A binder at this site has to cover exposed tyrosines and leucines on a mostly helical surface while also accommodating the lysines and glutamates beside them. The target is a PucR C-terminal helix-turn-helix domain-containing protein from Streptococcus ictaluri, and the binder is an antibody Fv. All structures and binding effects here are computed, not measured.

Target sequence: MFVFDLAERVDDDILSKVDAIYSDYYETLIVFAKENSNYLRTSQKLHIHRNTLSYRLNRIKEETGLDPCLWYQLTRLLYYFSLSYLK

Starting binder: VH: EVQLVESGGGLVQPGGSLRLSCAASGFDLDYYDMVWVRQAPGKGLEWVAFIYAFPDSPYYADTMKGRFTISRDNSKNTLYLQMNSLRAEDTAVYYCTRVDLSYNYYDVWGQGTLVTVSS VL: DIQMTQSPSSLSASVGDRVTITCSASSSVSYVYWYQQKPGKSPKPWIYRTSNLVSGVPSRFSGSGSGTDFTLTISSLQPEDFATYYCQHRRSLPWTFGQGTKVEIK

Folding the sequences together gives this model.
Amino acid sequence: MFVFDLAERVDDDILSKVDAIYSDYYETLIVFAKENSNYLRTSQKLHIHRNTLSYRLNRIKEETGLDPCLWYQLTRLLYYFSLSYLK
Amino acid sequence: EVQLVESGGGLVQPGGSLRLSCAASGFDLDYYDMVWVRQAPGKGLEWVAFIYAFPDSPYYADTMKGRFTISRDNSKNTLYLQMNSLRAEDTAVYYCTRVDLSYNYYDVWGQGTLVTVSS
Amino acid sequence: DIQMTQSPSSLSASVGDRVTITCSASSSVSYVYWYQQKPGKSPKPWIYRTSNLVSGVPSRFSGSGSGTDFTLTISSLQPEDFATYYCQHRRSLPWTFGQGTKVEIK
Repeated sequence: MFVFDLAERVDDDILSKVDAIYSDYYETLIVFAKENSNYLRTSQKLHIHRNTLSYRLNRIKEETGLDPCLWYQLTRLLYYFSLSYLK
Repeated sequence: EVQLVESGGGLVQPGGSLRLSCAASGFDLDYYDMVWVRQAPGKGLEWVAFIYAFPDSPYYADTMKGRFTISRDNSKNTLYLQMNSLRAEDTAVYYCTRVDLSYNYYDVWGQGTLVTVSS
Repeated sequence: DIQMTQSPSSLSASVGDRVTITCSASSSVSYVYWYQQKPGKSPKPWIYRTSNLVSGVPSRFSGSGSGTDFTLTISSLQPEDFATYYCQHRRSLPWTFGQGTKVEIK
């Protein structure tokens, strides 16, 4: 995990975008992360086709500017979703 | 059918220990953040302990810290609360509940298990 | 810790009355969450993120507020609304509850 000063480095624009999509994509993101970015296991756990999973991950990227398929950007996404979780 | 069932409550003397269990069915416990909430007789709800599903990290209310341990056994789909050094003020009905993945409210509650701490 | 204080602690009202319950946080929170509990039953989620009704909650319920001051309103009280209502914040651990407001039907 990257070490950030999380309390002092929040980008409010990204947080606002994450807040807007949280209820639609949190489950997808957290399962993807917990399954170590494995598309097959993630899609099976979510009970969706792999194409649907790819679509959802791309939507997260489009909405936030952070690509969940890149490990360092996935780490940042998890950080912003955790801030939204604490609201 | 999604369900949580608490067990392990009972009468215990001050200073004693109990382990509460919360059996989950209809969902995979491993993917949900889980919470213990208690309610003393005739009183309000009190948050007790929380455990993240990812990472698997526990948190406690200050008055329980060092005395209570929340844990899960994913192979049994069961959440636990180990309670040590019990006090009279720990007398309550203990509920387990899960955090909804979309909206973060506590969507599924067990029926509760009564813990009575009395001489 | 953030303390949540509800007012009133209890109230008694007639069927058809408008009922307002307040919840005050000791410091600013983003949202509050409301739970309904009937005697002898487990709590039920009722309102999330201040103003959104949980599925199945009647439209006579509403929530509002921001910062430190939040309300739950029942526009026309019904006999099935007899319960205790709890607010909760989620800004920081511990996620404390208010002490509850008991609503009794006259």

Numbering runs sequentially along each chain. Binder residues are marked VH or VL, and unmarked residues belong to the target. Each mutant is built on and compared with the template, the best design so far.

## Mutant 1

Should I prioritize VL Y33F/R91M when choosing binders to make? No, predicted binding falls sharply. In the template, VL Y33 rests against K87 and VL R91 grazes L86. The swaps remove a hydroxyl and a positive charge, but the mutant has no reliable pose to show which loss matters.

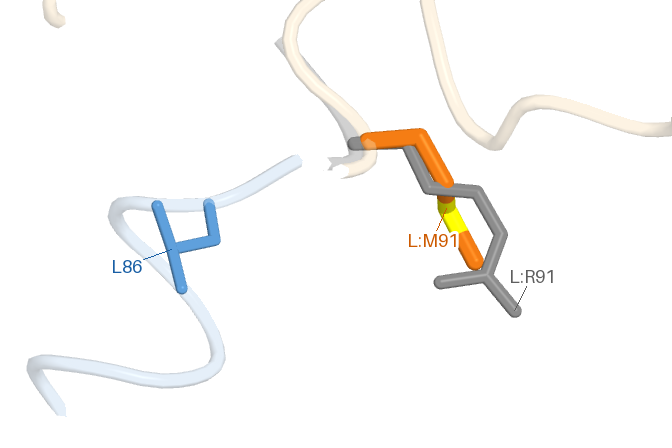
VL R91M near L86, overlaid on the template pose, with the old side chain gray, the new one orange and target residues blue. These views use one predicted model apiece and draw its polar contacts as dashes; only those that persist from model to model count as bonds in the text.

## Mutant 2

Does VH D30F/D33N with VL S30M/R90S reduce binding? No, it is predicted to increase it. VH F30 trades a salt bridge with K34 for packing and a backbone hydrogen bond, while VH N33 loses the aspartate's hydrogen bond to Y85. VL M30 still lies against K87, and VL S90 shifts its hydrogen bonding from the backbone of Y85 to that of K87. No swap can be credited alone, and all four enter the template.

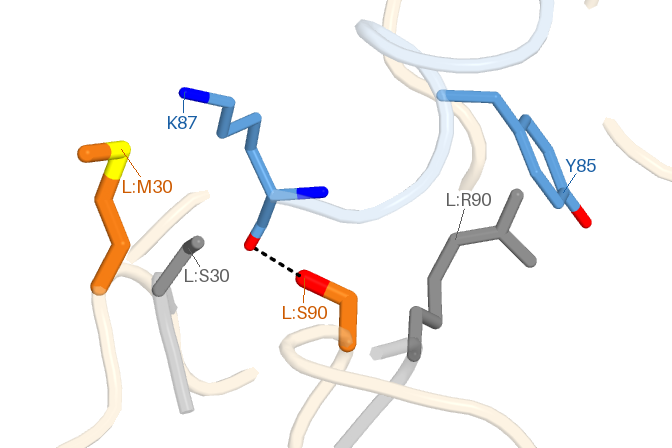
VL R90S and VL S30M with Y85 and K87.

## Mutant 3

How would binding shift with VH F50L/P55H/Y103N and VL Y31E? It would likely weaken greatly, and no dependable pose emerges. The swaps remove the rings that VH F50, VH Y103 and VL Y31 lay against Y85, S23 and K87, respectively. Losing that broad surface may be the cost, since VH P55 has no stable contact to lose.

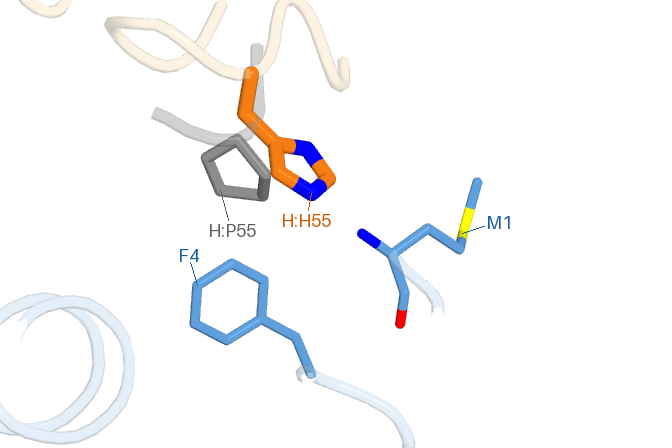
VH P55H near M1 and F4, overlaid on the template pose.

## Mutant 4

Is VH F30D/V99Y/S102K with VL L93N worth prioritizing? No, modelled binding drops steeply. VH D30 regains the K34 salt bridge, but VH K102 loses serine's hydrogen bond to the S23 backbone and VL N93 lets go of L86. The larger VH Y99 reaches Y85 and L86 while VH F50 and VH Y52 come off Y85, which suggests crowding.

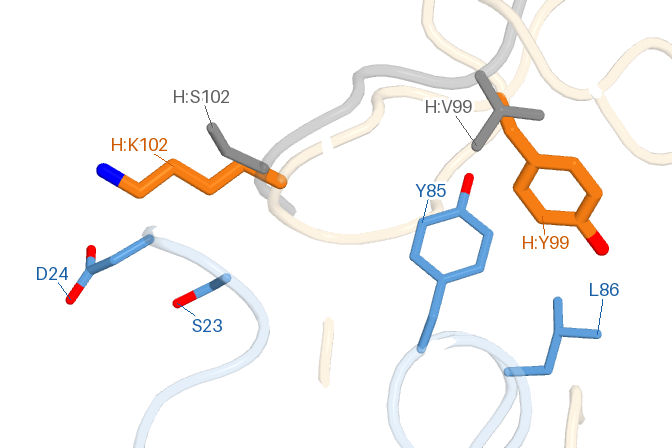
VH S102K and VH V99Y with S23, D24, Y85 and L86.

## Mutant 5

Does VH N33K/A53L/L101V with VL L93M reduce binding? Yes, the prediction is much weaker, with no trustworthy pose. The swaps put a long cation near Y26 and Y85, add bulk where VH A53 bonds to K34 through its backbone, and shorten VH L101, which covers Y26 and E27. VL L93 also gives up its branched shape against L86. Any of these could spoil the fit.

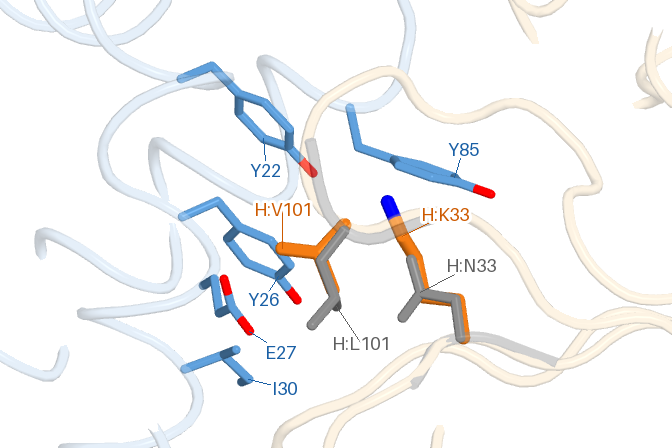
VH L101V and VH N33K near Y26, E27 and Y85, overlaid on the template pose.

## Mutant 6

What happens to binding with VH D28E and VL S90R? It would probably strengthen. VH E28 keeps the K45 salt bridge with a longer side chain. The restored VL R90 gives up serine's bonds to the K87 backbone and packs against Y85 and L86, while VH Y106 gains packing and a hydrogen bond with Y85. Fuller enclosure of Y85 may explain the gain, and both swaps are carried forward.

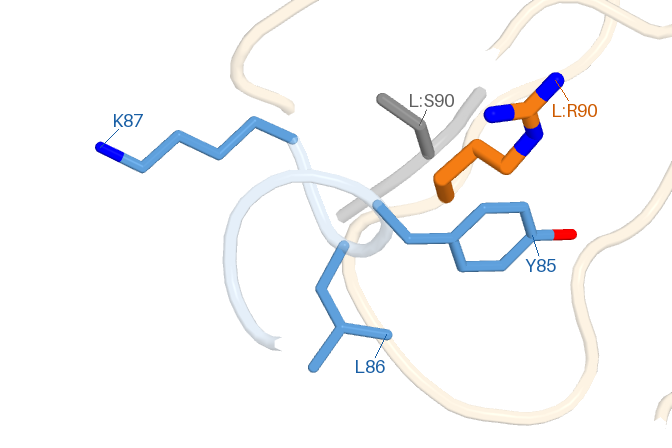
VL S90R with Y85, L86 and K87, the old binder overlaid on the new pose.

## Mutant 7

Should VH F30Q/V99F be a priority? No, computed binding is far weaker. VH Q30 only brushes K34, offering neither a ring to lie along the lysine nor a charge to pair with it. VH F99 still meets Y85, but VH Y106 loses its hold there. As with tyrosine, a ring at VH 99 may displace its neighbors.

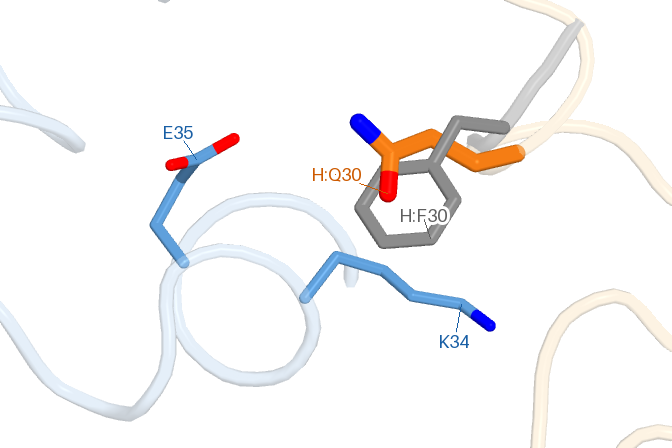
VH F30Q with K34 and E35.

## Mutant 8

Does VH F30M/Y31R with VL Y31W/R90K reduce binding? Yes, predicted binding falls heavily and the pose is uncertain. In the template, VH Y31 spans V31, K34 and K45 and hydrogen-bonds to E35, so an arginine there might be repelled by the lysines. The other swaps alter packing against K34, K87, Y85 and L86, leaving the cause unresolved.

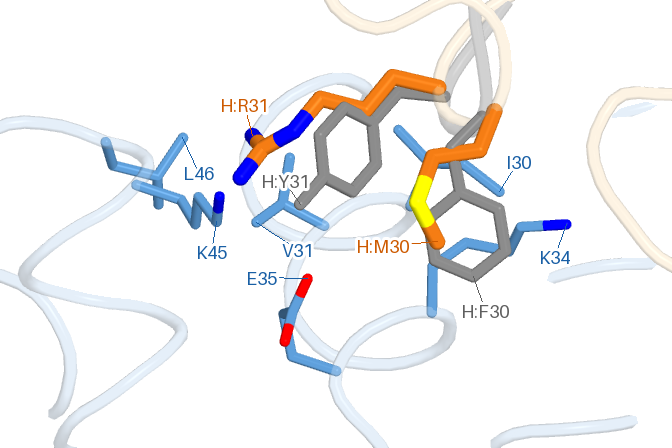
VH Y31R and VH F30M near V31, K34, E35 and K45, overlaid on the template pose.

## Mutant 9

How would binding respond to VH Y52D/Y106F? It would likely weaken a great deal. VH Y52 packs against S82 and hydrogen-bonds to its backbone, whereas the short aspartate makes no lasting contact. VH F106 loses both the hydrogen bond and the packing with Y85, hinting that the hydroxyl helps position the ring in this template.

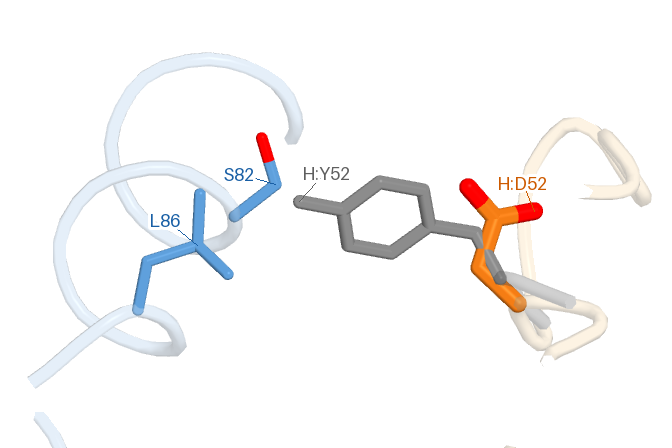
VH Y52D with S82 and L86.

## Mutant 10

Should I prioritize VL Y33F/R90E? No, expected binding falls sharply. VL F33 loses touch with K87, VL E90 only skims Y85 and L86, and VH Y106 comes off Y85. Glutamate may be too short, or unsuitably charged, to replace arginine. However, VL Y33F also appears in mutant 1, so the missing hydroxyl is just as suspect.

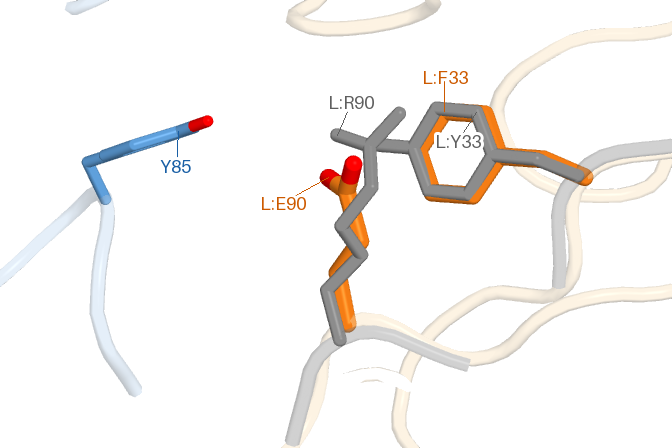
VL R90E and VL Y33F with Y85, the old binder overlaid on the new pose.

## Mutant 11

Does VH Y59D/Y106M reduce binding? Yes, by a wide margin in the model. VH Y59 has only a glancing contact with M1, which aspartate loses. VH M106 keeps neither the tyrosine's packing nor its hydrogen bond with Y85, and VH Y52 leaves S82. The disturbance thus seems to spread beyond the swapped positions.

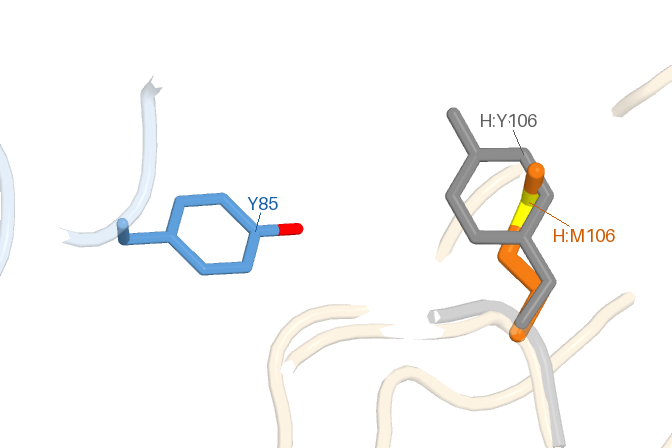
VH Y106M with Y85.

## Mutant 12

How would binding shift with VH N33T/S57N? It would probably weaken substantially. VH 33 moves from grazing Y26 to grazing Y85, and VH 57 loses faint contacts with M1 and F2. Elsewhere, VH F50 leaves Y85 and VH R72 approaches the like-charged K34. The direct contacts hardly explain so large a drop.

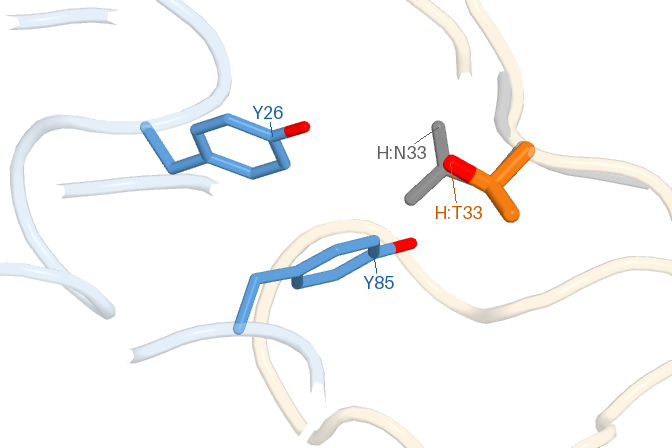
VH N33T with Y26 and Y85.

## Mutant 13

Is VH Y106F with VL Y31Q one to prioritize? No, predicted binding is much poorer. Without its hydroxyl, VH F106 scarcely reaches Y85, and VL Q31 loses the tyrosine's contact with K87. The pattern at VH 106 echoes mutants 9 and 11, although a second swap accompanies it each time.

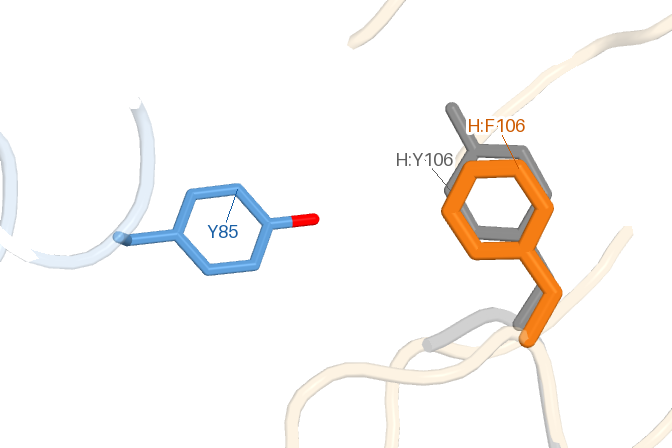
VH Y106F with Y85.

## Mutant 14

Does VH F30D/V99T reduce binding? No, computed binding rises. VH D30 restores the K34 salt bridge while still packing against the lysine. VH T99, about the size of valine, keeps the packing with Y85 and adds a hydrogen bond, perhaps taking over from VH Y106, which loses its contact there.

Both swaps enter the template, even though VH E28 now sits near the like-charged E35. VH F30D also appears in mutant 4, so its accompanying swaps evidently matter.

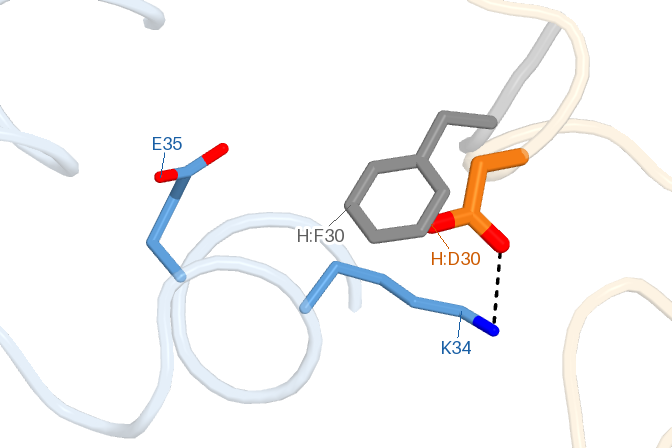
VH F30D with K34 and E35.

## Mutant 15

What would VH F54V/N104S do to binding? It would likely weaken it greatly. VH V54 touches F2, I30 and K34 as well as L78, so wider contact is no guarantee of improvement. VH S104 stays against Y85 but loses asparagine's packing and hydrogen bond with Y22, and VL R90 releases Y85. Those losses may outweigh the new packing.

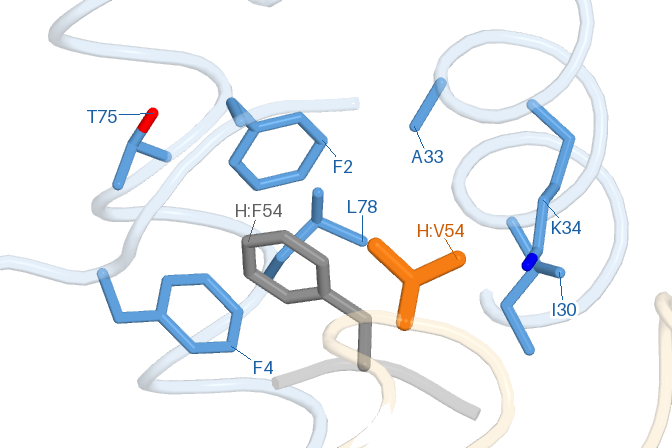
VH F54V with F2, I30, K34 and L78.

## Mutant 16

Should I prioritize VH E28W/Y31I/F54I/N104L? No, modelled binding drops steeply. VH W28 replaces the K45 salt bridge with packing, VH I31 loses the hydrogen bond to E35, and VH L104 loses the one to Y22. VH I54 adds contact with I30 and K34, while VH D30 switches its salt bridge from K34 to K45. Nonpolar contact seems a poor substitute for the polar pairings.

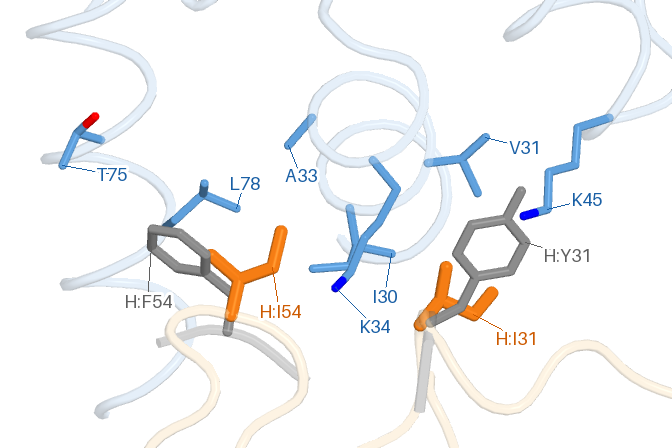
VH Y31I and VH F54I with I30, V31, K34 and L78.

## Mutant 17

Does VH A53E/T99V reduce binding? Yes, the predicted loss is large, and no convincing pose remains. VH V99 cannot make threonine's hydrogen bond to Y85, but earlier templates tolerate it. Suspicion therefore leans toward VH A53E, which puts a long, charged side chain where alanine fits against I30 and bonds to K34 through its backbone.

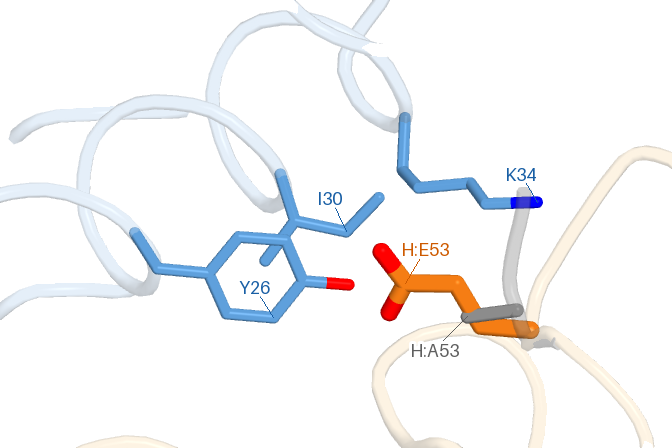
VH A53E near Y26, I30 and K34, overlaid on the template pose.

## Mutant 18

How would binding shift with VH N33I/A53D and VL R49T/W95F? It would probably weaken severely. VH I33 adds contact with L86 and a backbone hydrogen bond to Y85, but VH D53 loses alanine's hold on I30 and K34. VL F95 lacks the indole NH that bonds to the L86 backbone and also leaves Y85, while VL T49 drops a faint contact with S23. A need for little bulk at VH 53 would fit the leucine, glutamate and aspartate results alike.

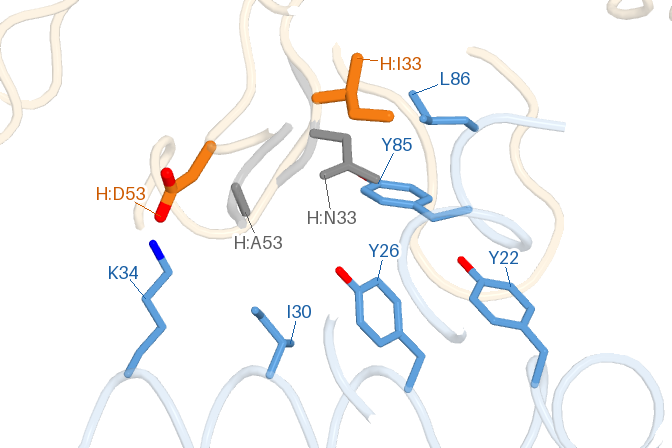
VH N33I and VH A53D with I30, K34, Y85 and L86.

## What the target asks of a binder

The best design overall is mutant 14, with a confidently modelled interface and far better predicted binding than the start. It carries VH D28E/D33N/V99T and VL S30M, with VH D30 and VL R90 back to their original residues.

Final binder: VH: EVQLVESGGGLVQPGGSLRLSCAASGFELDYYNMVWVRQAPGKGLEWVAFIYAFPDSPYYADTMKGRFTISRDNSKNTLYLQMNSLRAEDTAVYYCTRTDLSYNYYDVWGQGTLVTVSS VL: DIQMTQSPSSLSASVGDRVTITCSASSSVMYVYWYQQKPGKSPKPWIYRTSNLVSGVPSRFSGSGSGTDFTLTISSLQPEDFATYYCQHRRSLPWTFGQGTKVEIK

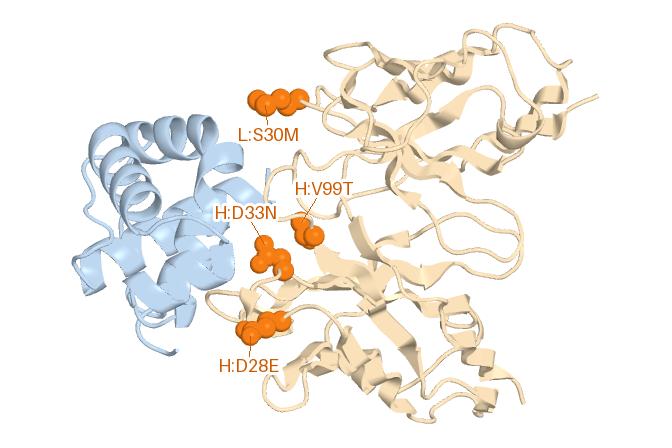
The final complex, with the target pale blue, the binder pale orange and side chains that differ from the start as orange spheres.

The predictions favor enclosing Y85 and L86 with aromatic rings at VH F50, VH Y52 and VL W95, supported by VL R90 and VL L93. A compact hydrogen-bonding side chain suits VH 99, and VH N104 links Y85 to Y22. Along the neighboring helix, VH L101 covers Y26 and E27, while VH S102 and VH Y103 meet S23.

At the charged edge, they favor acids at VH 28 and VH 30 for K45 and K34, although an earlier template accommodates phenylalanine at VH 30. VH Y31 supplies both packing and a hydrogen bond to E35, and nearby a small VH A53 fits against I30 while VH F54 reaches L78.

They disfavor rings at VH 99, bulk or charge at VH 53, stripping the interface tyrosines of their rings or hydroxyls, and trading polar pairings for nonpolar surface. Because every mutant combines swaps, these preferences remain inferences about individual positions.